Side-chain swaps in an antibody Fv against a bacterial tetratricopeptide repeat protein

The target is a bacterial tetratricopeptide repeat protein: MAEEFHRKALALFEQGNWDAAHRLIQSHGDRLSCLIHAWLHREEGDHGNAVYWYARADEPFPDNSLEEELERLRGLIG

The starting Fv, numbered sequentially along each chain: VH: QVQLVQSGAEVKKPGASVKVSCKAFGYTFTKGKIHWVRQAPGQGLEWVGWINTLVGTPRYAQKFQGRVTMTRDTSISTAYMELSRLRSDDTAVYYCARLYSYLRVGLDSWGQGTMVTVSS VL: DIQMTQSPSSVSASVGDRVTIACQASQYIGSFLNWYQQRPGKAPQLLIYAASNLQSGVPSRFSGSGSGTDFTLTINSLQPEDFATYYCQQYFTFPVTFGGGTKLEIK

The predicted pose of the binder on its target:
Amino acid sequence: MAEEFHRKALALFEQGNWDAAHRLIQSHGDRLSCLIHAWLHREEGDHGNAVYWYARADEPFPDNSLEEELERLRGLIG
Amino acid sequence: QVQLVQSGAEVKKPGASVKVSCKAFGYTFTKGKIHWVRQAPGQGLEWVGWINTLVGTPRYAQKFQGRVTMTRDTSISTAYMELSRLRSDDTAVYYCARLYSYLRVGLDSWGQGTMVTVSS
Amino acid sequence: DIQMTQSPSSVSASVGDRVTIACQASQYIGSFLNWYQQRPGKAPQLLIYAASNLQSGVPSRFSGSGSGTDFTLTINSLQPEDFATYYCQQYFTFPVTFGGGTKLEIK
């Protein structure tokens, strides 16, 4: 279930503040938070950490692009 | 049709700075990253860093932290790399290369390279 | 940082030969590996992404295999245009790192 902090994390990233997005999302362990966390690591090029957070979300690493995953996340958050 | 066109060769003295440009054609510049990779004469490829062209956030290899600045100007679809406090071992060809966010591929388009020569 | 070790550093071969180039990562990288070809005086070109997928326009005589730490680029039936330097590159973790290159020369 999406919360306002999920939307805020993506908004912080889009404003150019990766560090703030990461700090916000890393304190949360729900499925959507783990997916956003994984995506932030994909975006920064740390695919090893991204694998970890997809596993924590009980999902395989997606076979998609960065943009496709961002659109998937936007859809999950609603 | 995708093309990255870089600025011309530069000759610099030690201690100077250089700024290389990379103009993008044939795709949406803000959907991805521009990477910078250098190659010293007769040597292999060395990654310098990238910039996310939408949000403007760069990331640099540790070796270049404090000496490199990557920026972009979205109005002219151009990325820049500036390297300061140049040394003779910075002599290299500097490439820009695209990572396009709609693709599942690596660096699929490269600029022609810019030779930077640092000599006293 | 993840060290990428290519072997051999150079290889001599004839047109029509099969050549195999190895790339080894210093730690697990899954399939997050690309291969590039660089002809003399030219920029690198992407050949293979995600260890085994051919980039559009790359001839089928090129193939990639491997996962984890050990990767292979194979070129079947070498052509004159294949004499170049080949680089592997991991993108599993920051920072991006390249192998030292393998120069393929005419025998």

Every structure and every verdict on binding here comes from computation, not from measurement.

The first variant, light-chain F32Y/F92Y, is predicted to be deleterious relative to the start. Each swap adds a hydroxyl to an aromatic ring, one in CDR-L1 and one in CDR-L3. Neither design can be placed reliably on the target, so contacts offer no explanation.

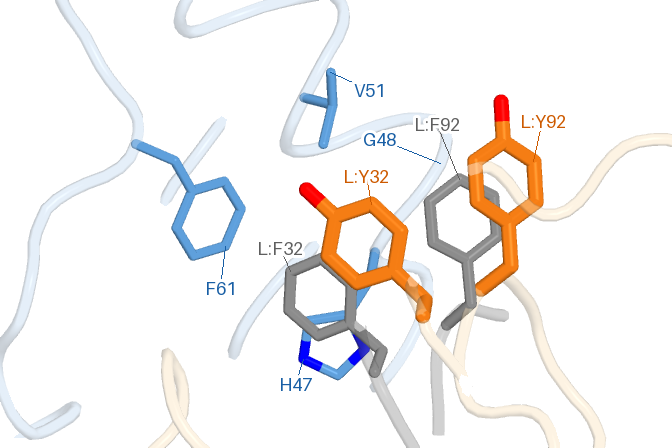
Light-chain F32Y/F92Y, with old side chains in gray, new ones in orange, and target H47, G48, V51 and F61 in blue. In every panel, a dashed line is a polar contact in that particular model; the description keeps to bonds found in a majority of the models.

Light-chain F92L is also predicted to be deleterious. A smaller, branched side chain replaces the ring, but again there is no dependable pose to interpret. The start remains the running best.

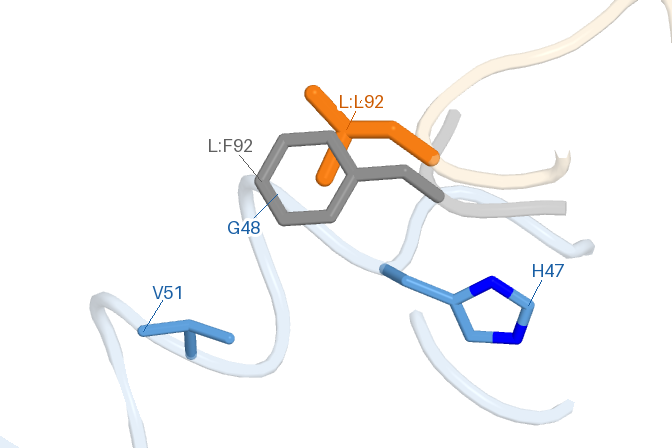
Light-chain F92L with target H47, G48 and V51.

Heavy-chain Y102V, in CDR-H3, is predicted to be beneficial and becomes the running best. The Fv now settles into a credible pose, with the valine resting against target E68. The bulkier tyrosine may have hindered the loop's approach, although its own contacts are unknown.

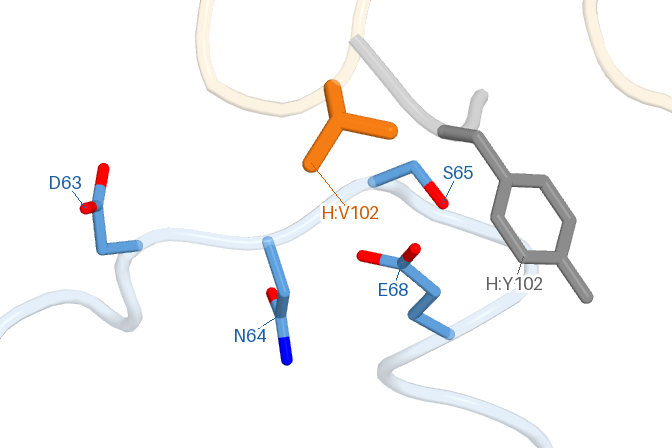
Heavy-chain Y102V with target D63, N64, S65 and E68, the old binder overlaid on the new pose.

For heavy-chain L103S, the next position along CDR-H3, the prediction is neutral. Leucine lies against target D63, whereas serine only grazes target S65. Meanwhile, heavy-chain S101 gains contact with target E67, and heavy-chain R104 forms a salt bridge with target E68. These gains plausibly offset the lost packing, and the running best keeps its leucine.

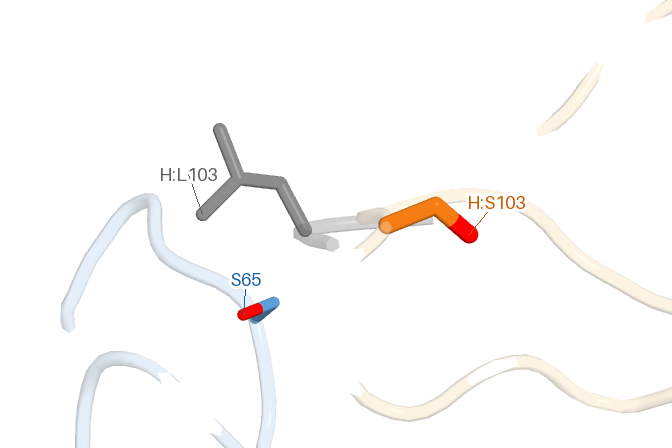
Heavy-chain L103S with target S65, the old binder overlaid on the new pose.

Heavy-chain G32N/V55F is predicted to be deleterious and is dropped. In the running best, the CDR-H1 glycine has no consistent target partner, while the CDR-H2 valine sits against target F13 and E14. The variant loses its defined placement. Phenylalanine could crowd that helical surface, or asparagine could restrict a loop that needs glycine's flexibility; the pair cannot separate these possibilities.

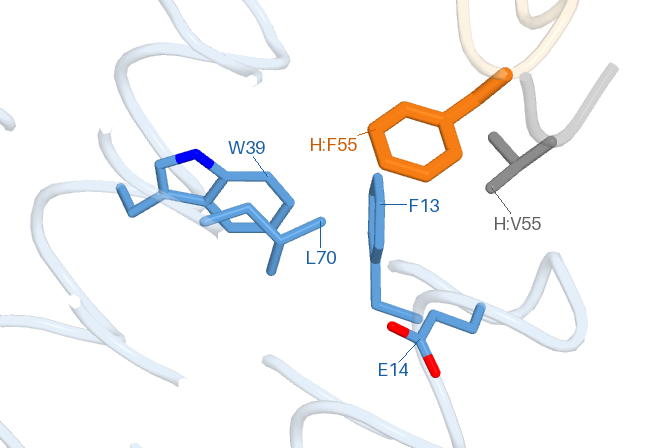
Heavy-chain V55F with target F13, E14, W39 and L70.

The charge reversal heavy-chain K31E likewise has a deleterious predicted effect. This CDR-H1 lysine lies alongside target E67, and with glutamate there the pose becomes uncertain. Losing a positive charge beside an acid is a likely cause, perhaps compounded by repulsion.

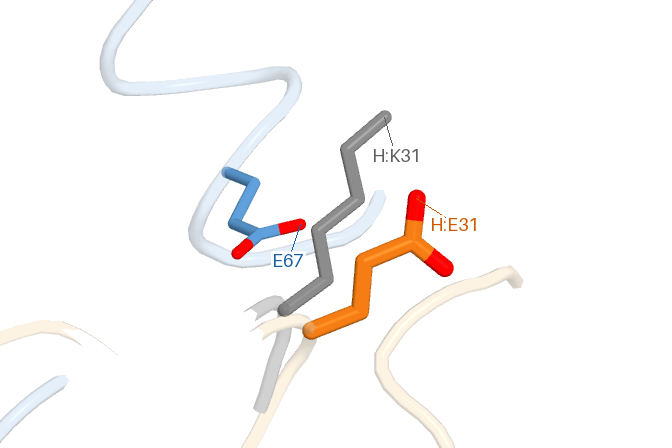
Heavy-chain K31E with target E67.

Heavy-chain K31F is predicted to be deleterious too, so lysine stays. The ring offers packing surface and no negative charge, yet it also leaves the Fv without a convincing placement. Taken together, the two swaps suggest that target E67 favors a flexible, positive neighbor.

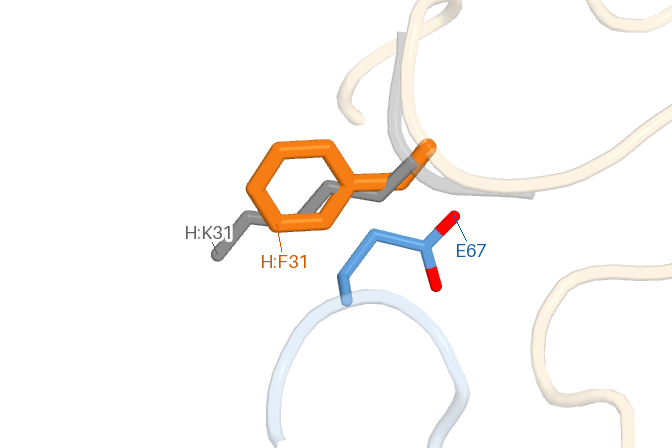
Heavy-chain K31F with target E67.

Heavy-chain K33N/R59Y is predicted to be strongly deleterious and is set aside. The CDR-H1 lysine packs against target E43 and hydrogen-bonds to its backbone, while the CDR-H2 arginine forms a salt bridge with target E43 and touches target E44. No reliable pose survives. Removing two positive charges from this acidic patch probably explains the loss, though neither swap can be blamed individually.

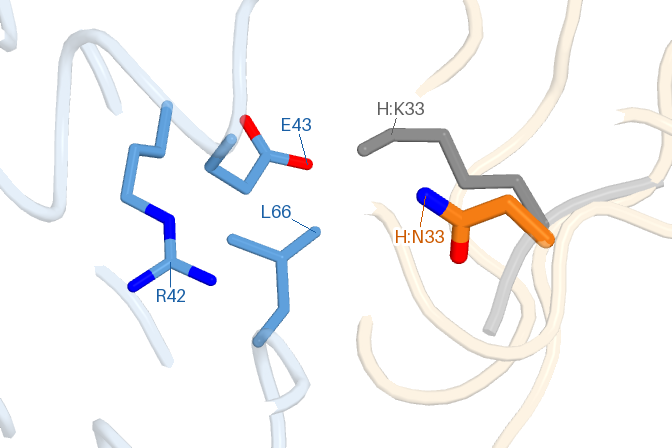
Heavy-chain K33N with target R42, E43 and L66, the variant overlaid on the earlier design's pose.

A beneficial effect is predicted for light-chain G30Y, which joins the running best. Glycine makes no lasting contact from this CDR-L1 position, but tyrosine reaches target V51, plausibly covering nonpolar surface on that helix. The heavy-chain contacts shift as well: S101 meets target L66 and R104 meets target D63, while K33, V55 and R59 lose packing against target E43, E14 and E44, respectively. The benefit may therefore involve more than the ring's own contact.

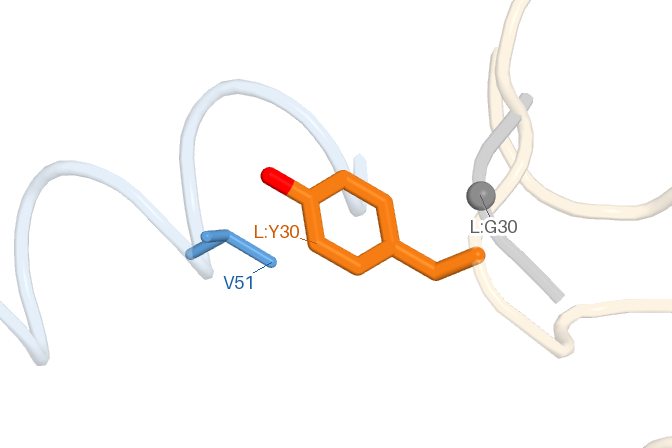
Light-chain G30Y with target V51.

Light-chain F32N is predicted to be strongly deleterious. In the running best, this CDR-L1 phenylalanine nestles against target H47 and F61. A short, polar amide presumably cannot replace its broad face against those two rings, and the variant has no trustworthy pose.

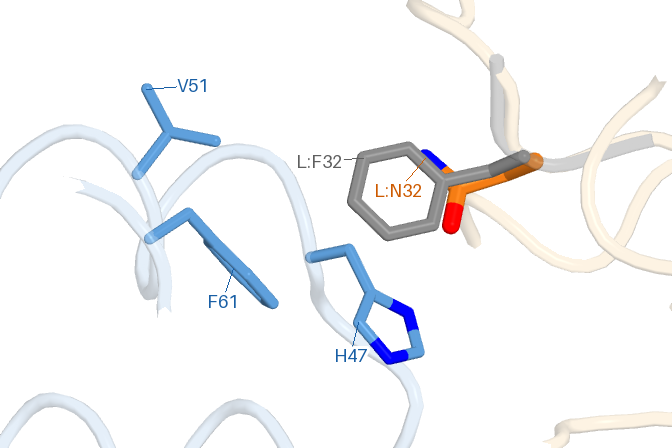
Light-chain F32N with target H47, V51 and F61, the variant overlaid on the earlier design's pose.

With light-chain F32I, the prediction is again strongly deleterious. Isoleucine preserves hydrophobic character next to target H47 and F61, yet the placement still becomes unreliable. The site appears to need the reach or flatness of a ring as well as a nonpolar surface.

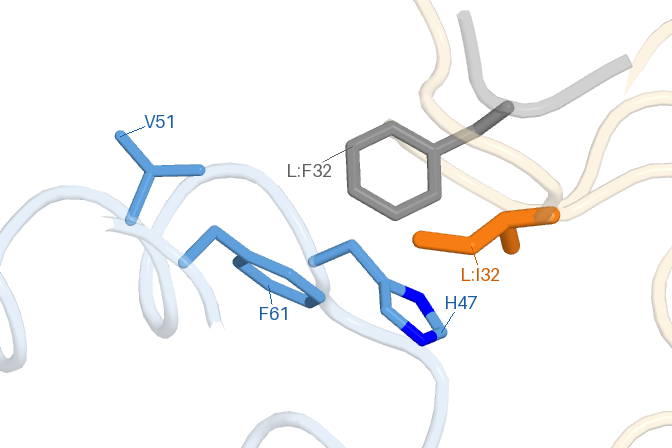
Light-chain F32I with target H47, V51 and F61.

Light-chain F32E also carries a strongly deleterious prediction, and phenylalanine is retained. Glutamate removes the ring and brings a charge that would be costly to bury near target F61. The pose is lost, as with asparagine and isoleucine, so missing aromatic packing is the simplest shared explanation.

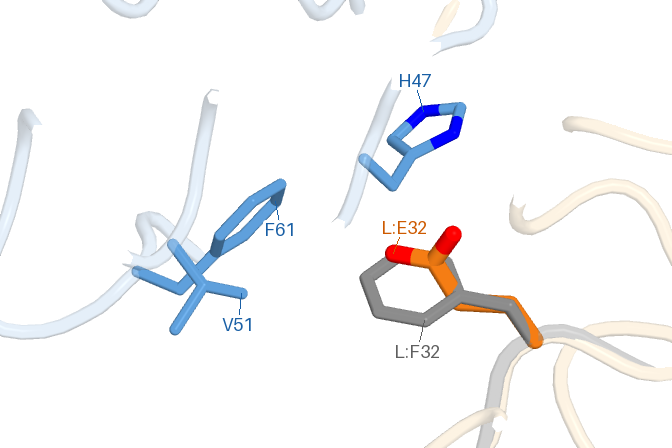
Light-chain F32E with target H47, V51 and F61, the variant overlaid on the earlier design's pose.

Heavy-chain R59E is predicted to be strongly deleterious and is not kept. In the current running best, the arginine's salt bridge is with target E44. The swap would set two acids face to face, which likely explains why the variant finds no clear placement.

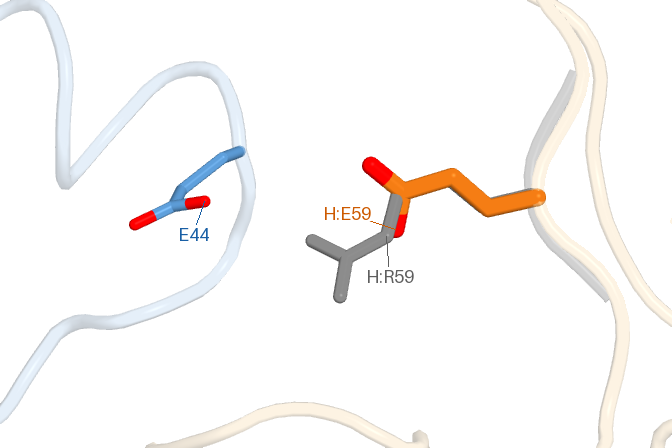
Heavy-chain R59E with target E44, the variant overlaid on the earlier design's pose.

Light-chain F94K, in CDR-L3, is predicted to be beneficial and is carried forward. Phenylalanine only brushes target G45, whereas lysine forms a salt bridge with target E44 and a hydrogen bond to its backbone. An underused ring thus gives way to a positive group that seems better suited to this acidic helix end.

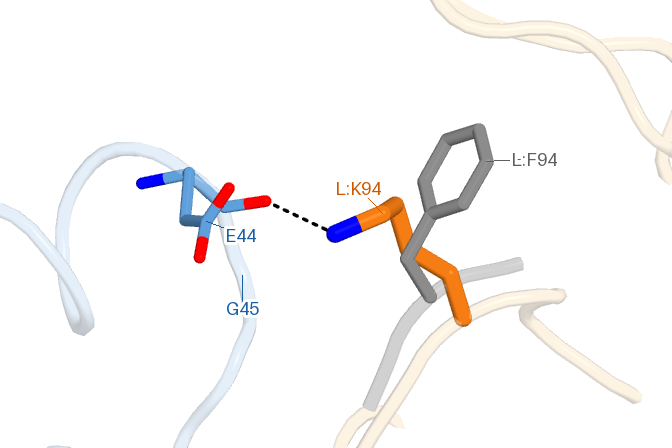
Light-chain F94K with target E44 and G45.

Light-chain T93S/V96Y has a beneficial predicted effect and becomes the running best. Threonine skims target G45 and D46, and serine skims only G45. Valine has no regular partner, but tyrosine lies against target G45 and hydrogen-bonds to its backbone, which glycine leaves accessible. Light-chain F32 also gains contact with target V51. The tyrosine makes the more visible change, but neither CDR-L3 swap is tested alone, so the credit belongs to the pair.

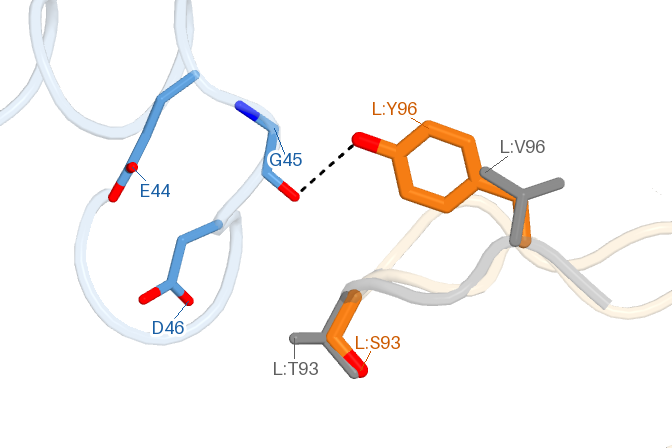
Light-chain T93S/V96Y with target E44, G45 and D46.

The best design of the series combines heavy-chain Y102V with light-chain G30Y/T93S/F94K/V96Y: VH: QVQLVQSGAEVKKPGASVKVSCKAFGYTFTKGKIHWVRQAPGQGLEWVGWINTLVGTPRYAQKFQGRVTMTRDTSISTAYMELSRLRSDDTAVYYCARLYSVLRVGLDSWGQGTMVTVSS VL: DIQMTQSPSSVSASVGDRVTIACQASQYIYSFLNWYQQRPGKAPQLLIYAASNLQSGVPSRFSGSGSGTDFTLTINSLQPEDFATYYCQQYFSKPYTFGGGTKLEIK

It is predicted to be far better than the start, with moderate confidence in the modelled interface.

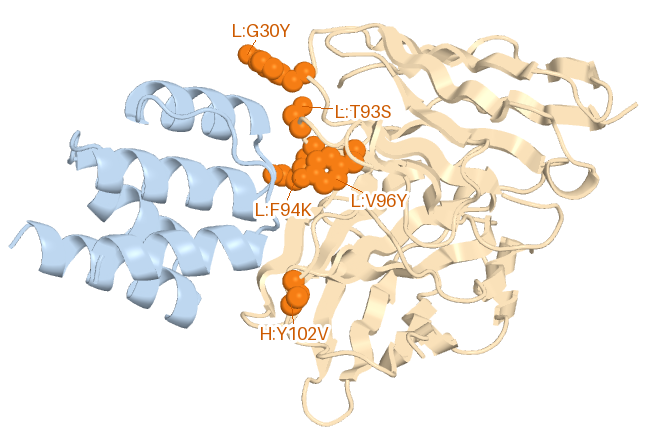
The whole final complex, with the target in pale blue, the binder in pale orange and side chains that differ from the start as orange spheres.

Against this target, the predictions favor positive side chains facing the acids. Heavy-chain K31, K33, R59 and R104 form salt bridges with target E67, E43, E44 and D63, respectively. Heavy-chain W50 and N52 and light-chain K94 add packing and hydrogen bonds around target E43 and E44. In CDR-H3, compact valine is preferred to tyrosine at heavy-chain 102, and the backbones of heavy-chain S101 and V102 hydrogen-bond to target S65.

Around target G45, H47, V51 and F61, the predictions favor aromatic rings: light-chain Y30, F32, Y91, F92 and Y96, the last accompanied by S93. They argue against reversing the charge at heavy-chain 31 or 59, stripping positive residues from the acidic patches, or replacing the ring at light-chain 32 or 92, even with a branched hydrophobic side chain.